Mutating a nanobody against a Campylobacter RICIN domain-containing protein

The starting design is a nanobody that rests mainly on its CDR2 and CDR3 loops, against a RICIN domain-containing protein from Campylobacter.

Target sequence: MPLAIINPRGSSLTVWALAEGNWVWGYTLDRSIDFGGARLWQVINLGGDIALIKNVRTGNCLHDEGRGVTHRTCNKNSKNQQWELFAMDNGAVMIRSTASNNCLRTEYGDIVQIDSVFSITMEQCTLEPNLDQQWIFIPAPIEASPLLGDK

Starting nanobody: QVQLVESGGGLVQPGGSLRLSCAASGFTFDQVSMGWYRQAPGKQRELVARFERIPPPYYADSVKGRFTISGDNAKNTVYLQMNSLKPEDTAVYYCNALDLSSPPSGRPEVYWGQGTQVTVSS

Backbone model:
Amino acid sequence: MPLAIINPRGSSLTVWALAEGNWVWGYTLDRSIDFGGARLWQVINLGGDIALIKNVRTGNCLHDEGRGVTHRTCNKNSKNQQWELFAMDNGAVMIRSTASNNCLRTEYGDIVQIDSVFSITMEQCTLEPNLDQQWIFIPAPIEASPLLGDK
Amino acid sequence: QVQLVESGGGLVQPGGSLRLSCAASGFTFDQVSMGWYRQAPGKQRELVARFERIPPPYYADSVKGRFTISGDNAKNTVYLQMNSLKPEDTAVYYCNALDLSSPPSGRPEVYWGQGTQVTVSS
Repeated sequence: MPLAIINPRGSSLTVWALAEGNWVWGYTLDRSIDFGGARLWQVINLGGDIALIKNVRTGNCLHDEGRGVTHRTCNKNSKNQQWELFAMDNGAVMIRSTASNNCLRTEYGDIVQIDSVFSITMEQCTLEPNLDQQWIFIPAPIEASPLLGDK
Repeated sequence: QVQLVESGGGLVQPGGSLRLSCAASGFTFDQVSMGWYRQAPGKQRELVARFERIPPPYYADSVKGRFTISGDNAKNTVYLQMNSLKPEDTAVYYCNALDLSSPPSGRPEVYWGQGTQVTVSS
């Protein structure tokens, strides 16, 4: 099932450059929606709490590069593509690389003052308030009908 | 290094048309996101249109249907065709490039042109 992977502050994990090995970015929800399958991911269970995270548009998998993440040809045996999904008591998840033991993090509210795009980085996982390292998986499309009440 | 050179601004009557050009050098054209911003006196700079690779071009609501952004990969140039111009469109128009492919910093790299004046008046 295709999913958007969204930080609670509104950064949606998005592929901009389609060629293998390019960085994966965060976009605000209103800008990300126009990227179609490039903003959508499939979580592929490898057993235990470990998964591949595959981009719908490119077919490439989220890959830990140390500084950040790229999308590369899927290799289920690569530790750089093996992601541990760690559930939080608020319903979000942390996404930890088995290669580095760092967590997927989005910058938010910073840097590119002209556009709604954010760096995605790999940082030491934290137990303190860490909204930048928390992610929510949302069924596509993000422009879906209201969950409750409205028709 | 990336360089952006705007052209095509000028004075035009309401209802008229202008075509802005932004010639870019120092990168592979299909590896950057190109956009046009504008800034009227006393106002903040605002996004007018953006030429992306995956999504259709983005347009601010105030210019939808009147402005068209397009790109020419062979010339490393992005264009803004502005039709049915209004006095409210008067501003300095800035070309913008975002390098979102594989920047060494791991951050979006942002480039601006020097701006070109567009004046719409009777």

Numbering runs sequentially along each chain and follows no antibody scheme. CDR2 lies against target W16, L18 and F35, with salt bridges to target R31 and D115. CDR3 stretches across target W16, W23 and W25, while binder framework residues Y37 and W112 lean on target I114.

Every structure and binding effect here comes from computation, not experiment. Each mutant is built on the incumbent, the best design so far, and compared with it. Mutated residues are always the binder's, and the residues they touch are the target's.

Q: P55 rests on target D34 and F35, and L98 on D115. What do P55→L and L98→Y do together?

A: They are predicted to destabilize the complex greatly. The model finds no reliable pose, so no contacts can explain the loss.

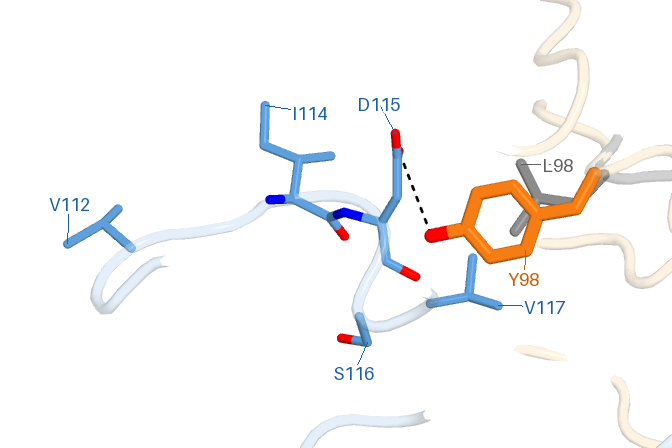
L98→Y near target I114 and D115, with the old side chain gray, the new one orange and the target blue. Throughout, dashed lines are the polar contacts of just the one model drawn; a bond that most other predictions lack is treated as absent in the text.

Q: S101 grazes target W23, P103 packs against it, and V110 covers I114. How does a mutant with S101→D, P103→L and V110→N fare?

A: It is far less likely to bind, by the model, and again its placement is uncertain. A polar asparagine may suit greasy I114 poorly, but any of the mutations could be responsible.

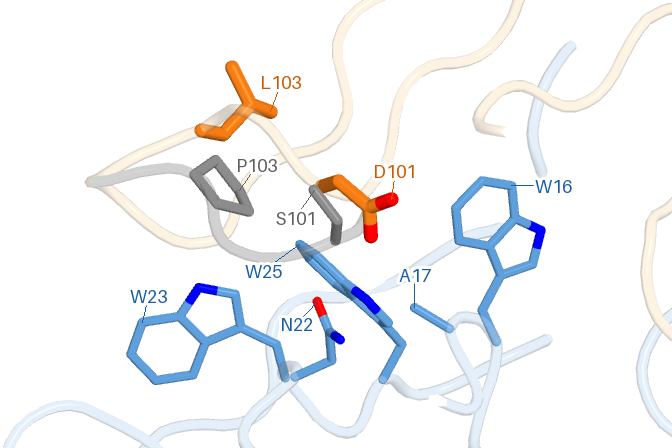
S101→D and P103→L near target N22, W23 and W25.

Q: R53 lies on target W16, P55 on D34 and F35, and G106 makes a backbone hydrogen bond to S119. What follows from R53→Q, P55→L and G106→P?

A: Predicted binding is about unchanged, and the incumbent stays. Q53 loses steady contact, L55 keeps the old partners, and P106 retains its bond while reaching target W23, R67 and G68. Leucine at 55 can be tolerated, which casts suspicion on L98→Y in the first mutant.

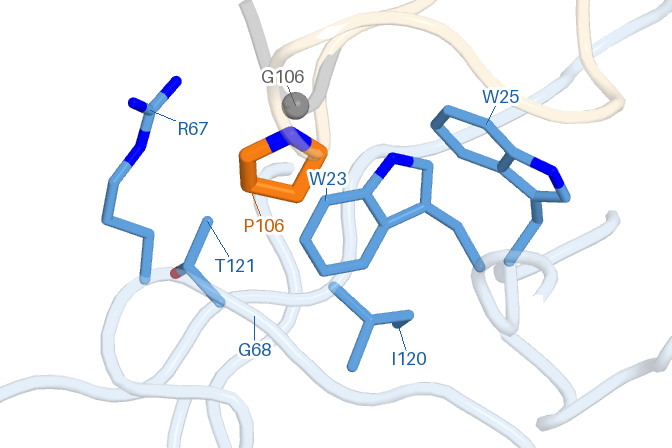
G106→P with target W23, R67 and G68.

Q: What about P55→A alone, at the contact with target D34 and F35?

A: This mutant is predicted to bind better and becomes the incumbent. Alanine touches the same residues, and binder G106 loses its bond to target S119, so the contacts do not explain the gain. Removing the proline ring may let CDR2 settle more comfortably.

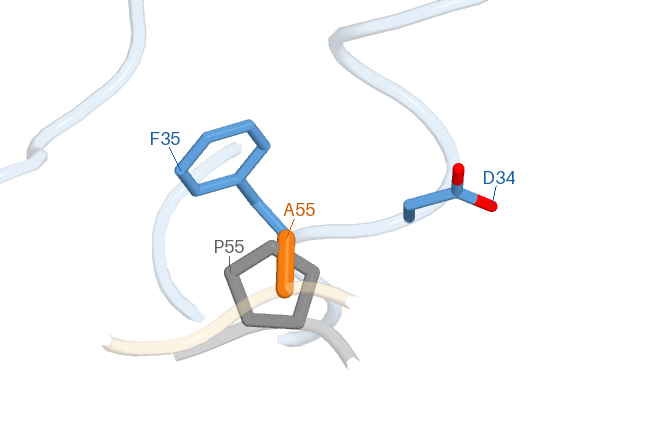
P55→A beside target D34 and F35.

Q: V32 only brushes target W16, and S102 hydrogen-bonds to N22. What happens with V32→I and S102→R?

A: Predicted binding hardly moves, and neither is kept. I32 remains peripheral, while R102 gives up the bond and skims target W23 and W25. Binder G106 regains its bond to target S119, perhaps offsetting that loss.

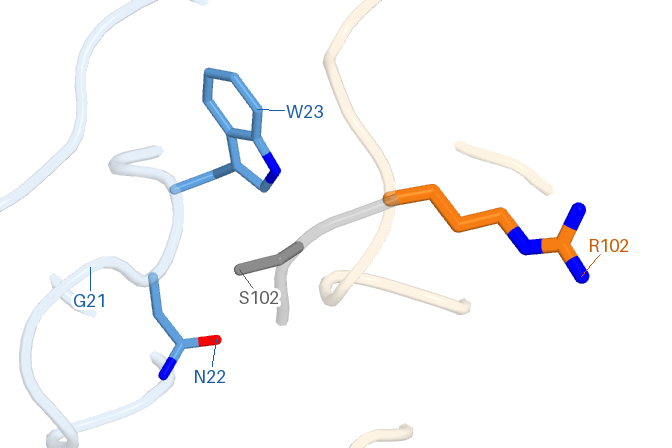
S102→R near target N22 and W23.

Q: S33 sits against target W16. How does the model respond to S33→Y?

A: Predicted binding is reduced. Tyrosine packs against target W16, Y27 and V117 and hydrogen-bonds to R31, but binder E52 loses its hydrogen bond to target W16. The ring probably crowds that interaction, at a cost its added contacts do not repay.

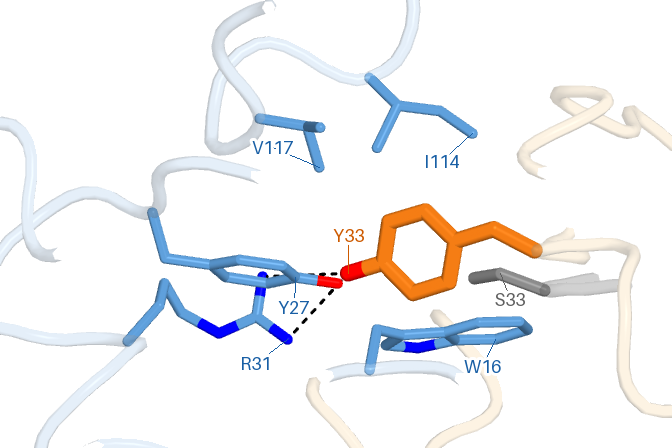
S33→Y among target W16, Y27, R31 and V117.

Q: Binder Q31 grazes target W16, I54 lies on W16, L18 and F35, and Y58 on target R31. What comes of Q31→L, I54→N and Y58→R?

A: The trio is predicted to stabilize the complex and is carried forward. L31 stays marginal. N54 hydrogen-bonds to the target W16 backbone and, through its own backbone, to R57. R58 forms salt bridges with target D30 and D34, despite the like charge of nearby R31. These polar pairings plausibly drive the gain, though no mutation is tested alone.

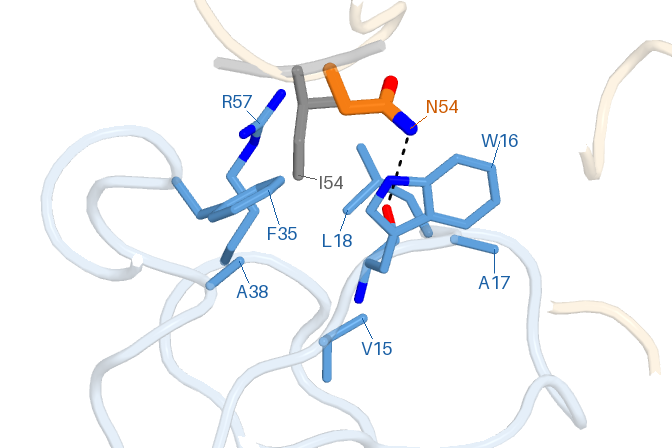
I54→N with target W16, L18, F35 and R57.

Q: E52 hydrogen-bonds to target W16 and forms a salt bridge with R31, while R53 now has no lasting contact. What do E52→D and R53→Y bring?

A: Predicted binding is improved, and both join the incumbent. The shorter D52 keeps both polar links and also touches target F35. Y53 packs against target W16 and L18 and hydrogen-bonds to the L18 backbone. Tyrosine likely suits a spot offering both nonpolar surface and an exposed backbone partner.

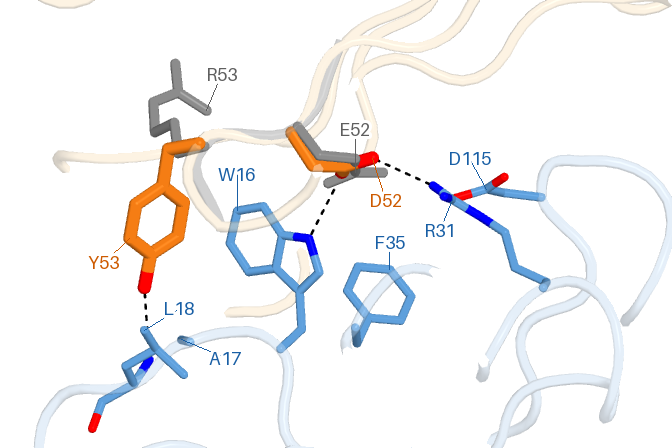
E52→D and R53→Y with target W16, L18, R31 and F35.

Q: L31 brushes target W16, Y53 holds W16 and L18, and N96 skims I114. Where do L31→F, Y53→I and N96→I lead?

A: The mutant is predicted to bind much worse. F31 gains packing on target A17 and N22, but I53 hardly reaches W16 and I96 has no steady partner. Binder N54 also loses its bond to target R57. Losing the tyrosine's ring and hydroxyl is a likely cause.

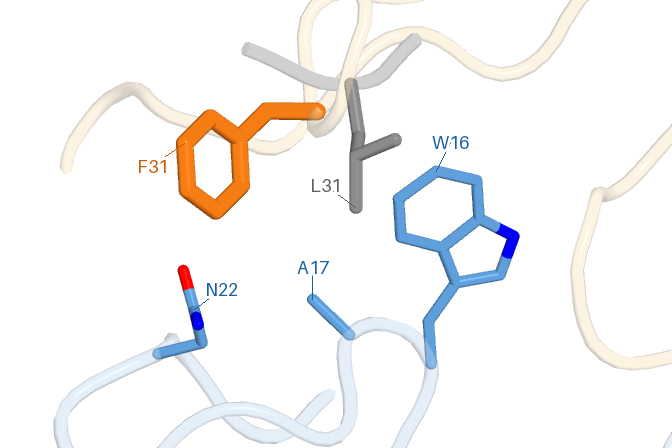
L31→F near target W16, A17 and N22, with the old binder laid onto the new pose.

Q: R50 forms a salt bridge with target D115, Y53 bonds to the L18 backbone, and A55 touches D34 and F35. What about R50→K, Y53→F and A55→T?

A: Predicted binding falls sharply. K50 touches target D115 without the salt bridge, and F53 makes no steady contact, although T55 adds a hydrogen bond to target R31. The tyrosine hydroxyl may be what holds the ring in place, but the lost salt bridge could matter too.

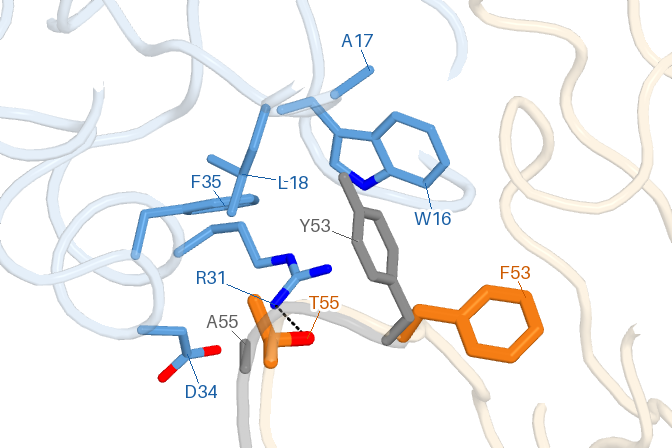
A55→T and Y53→F near target W16, L18, R31, D34 and F35.

Q: L100 packs against target W16 and W25, with a backbone bond to the latter, P103 rests on W23, and R107 now only grazes S119. How do L100→F, P103→Y and R107→G fare?

A: This mutant is more likely to bind, by the model, and takes over as incumbent. F100 drops the backbone bond but spans target W16, W25 and Y27. Y103 packs against target W23 and R67 and hydrogen-bonds to R67. Binder G107 and P104 make backbone bonds to target S119. The rings probably complement the aromatic surface, while glycine may let the loop lie closer.

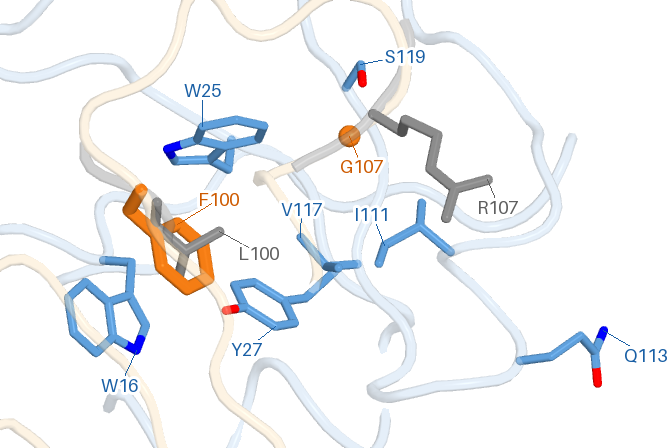
L100→F and R107→G with target W16, W25, Y27 and S119.

Q: D52 links to target W16 and R31, R58 to D30 and D34, and the G106 backbone to E107 and S119. What is the effect of D52→P, R58→Y and G106→L?

A: They are predicted to destabilize the complex severely. P52 and L106 make only glancing contact. Y58 packs against target R31 and hydrogen-bonds to D115, but the salt bridges from both 52 and 58 are gone, which probably explains much of the loss.

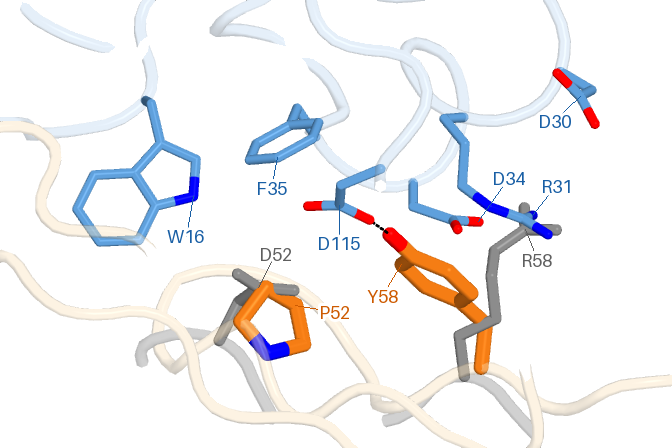
R58→Y and D52→P with target W16, D30, R31, D34 and D115.

Q: S105 lightly touches target E107, S119 and T121. What does S105→G do?

A: Predicted binding is essentially unchanged, so serine stays. Glycine skims the same residues, suggesting that this side chain contributes little.

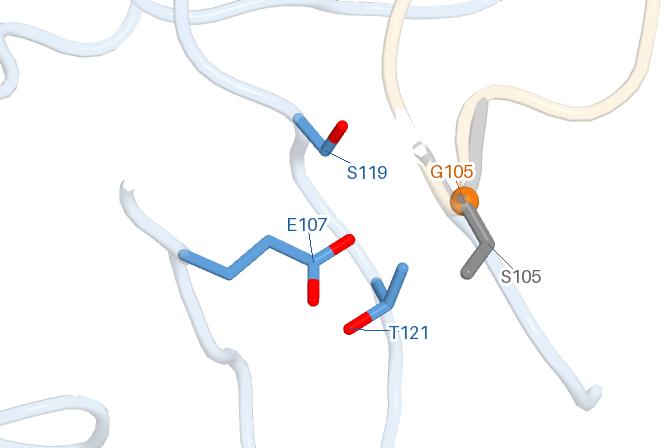
S105→G near target E107, S119 and T121.

Q: N54 bonds to target W16 and R57, F100 spans W16, W25 and Y27, and Y103 holds W23 and R67. What happens with N54→I, F100→L and Y103→S?

A: Predicted binding is greatly reduced. I54 packs but makes no hydrogen bonds, L100 regains the backbone bond to target W25 but misses Y27, and S103 scarcely reaches its partners. Binder Y53 also lets go of target L18. Both loops seem to loosen, and the blame cannot be divided.

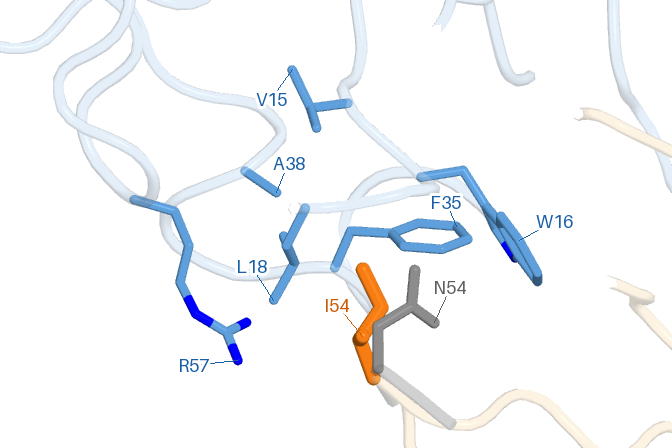
N54→I with target W16, L18, F35 and R57.

Q: G106 makes backbone hydrogen bonds to target E107 and S119. What about G106→E?

A: The model predicts about the same binding, and glycine stays. E106 has no steady contact, and binder F100 slips off target Y27. The bonds at 106 appear dispensable, which points to the CDR2 mutations as the likelier problem in the mutant carrying G106→L.

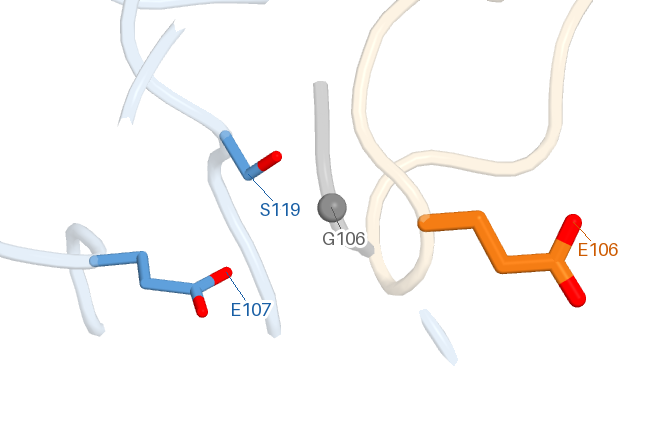
G106→E near target E107 and S119.

Q: N54 bonds to target W16 and R57, and the G107 backbone to S119. How does the pair N54→Y and G107→N fare?

A: It is predicted to bind far worse. Y54 rests on target W16 and A17 without those bonds, and N107 merely brushes S119. Binder S33 and Y53 both lose their packing on target W16, so the bulky ring may be displacing its neighbours.

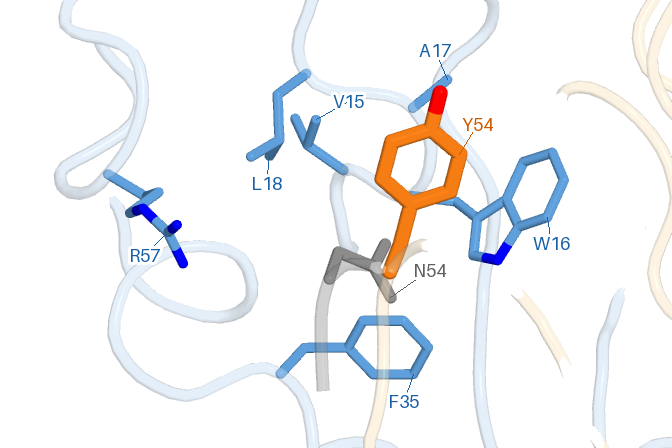
N54→Y with target W16, A17, L18 and R57.

Q: With the same contacts at 54 and 107, and Y103 bonded to target R67, what do N54→F, Y103→H and G107→S give?

A: The mutant is much less likely to bind, by the model. F54 packs against target W16, A17 and L18, and H103 against W23 and R67, but neither hydrogen-bonds, and S107 only grazes S119. Binder S33 and Y53 again leave target W16. Crowding at 54 fits, though both mutants with a ring there also replace G107.

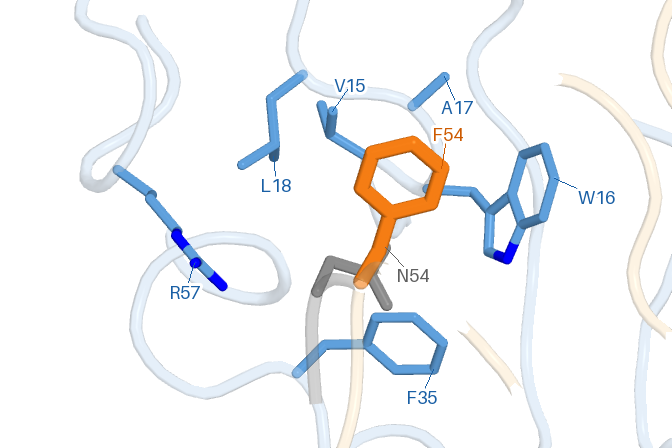
N54→F with target W16, A17, L18 and R57.

Q: D52 links to target W16 and R31, Y53 to W16 and L18, and F100 covers W16, W25 and Y27. What results from D52→L, Y53→I and F100→H?

A: Predicted binding drops steeply. L52 packs against target W16, R31 and F35 but has no polar links, and I53 loses steady contact. H100 keeps target W16 and W25 and hydrogen-bonds to Y27, so the CDR2 mutations are the likelier cause.

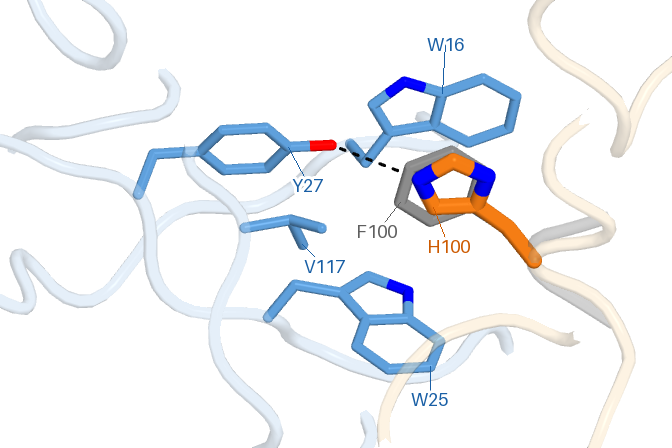
F100→H with target W16, W25 and Y27.

The best design overall carries Q31→L, E52→D, R53→Y, I54→N, P55→A, Y58→R, L100→F, P103→Y and R107→G. It is predicted to bind far better than the start, with a confidently modelled interface.

Final nanobody: QVQLVESGGGLVQPGGSLRLSCAASGFTFDLVSMGWYRQAPGKQRELVARFDYNAPPRYADSVKGRFTISGDNAKNTVYLQMNSLKPEDTAVYYCNALDFSSYPSGGPEVYWGQGTQVTVSS

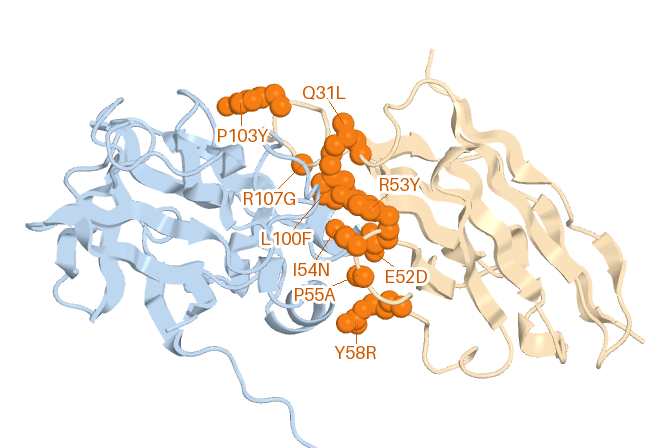
The final complex, with the target pale blue, the binder pale orange and the side chains that differ from the start as orange spheres.

In CDR2, the predictions favor side chains that combine packing with polar bonds around target W16 and L18: aspartate at 52, tyrosine at 53 and asparagine at 54, followed by alanine at 55. They also favor matched charges, with binder D52 facing target R31, binder R50 facing target D115, and binder R58 facing target D30 and D34.

In CDR3, they favor phenylalanine at 100 over target W16, W25 and Y27, tyrosine at 103 against target W23 and R67, and glycine at 107 beside target S119. Binder Y37, V110 and W112 cover target I114 at both start and finish, while positions 105 and 106 look tolerant.

The predictions argue against tyrosine at 33, against rings at 54 and perhaps 98, and against trading the polar bonds at 52 to 54 for purely nonpolar contact. Most of these preferences come from combined mutations, so they are firmer for groups than for single positions.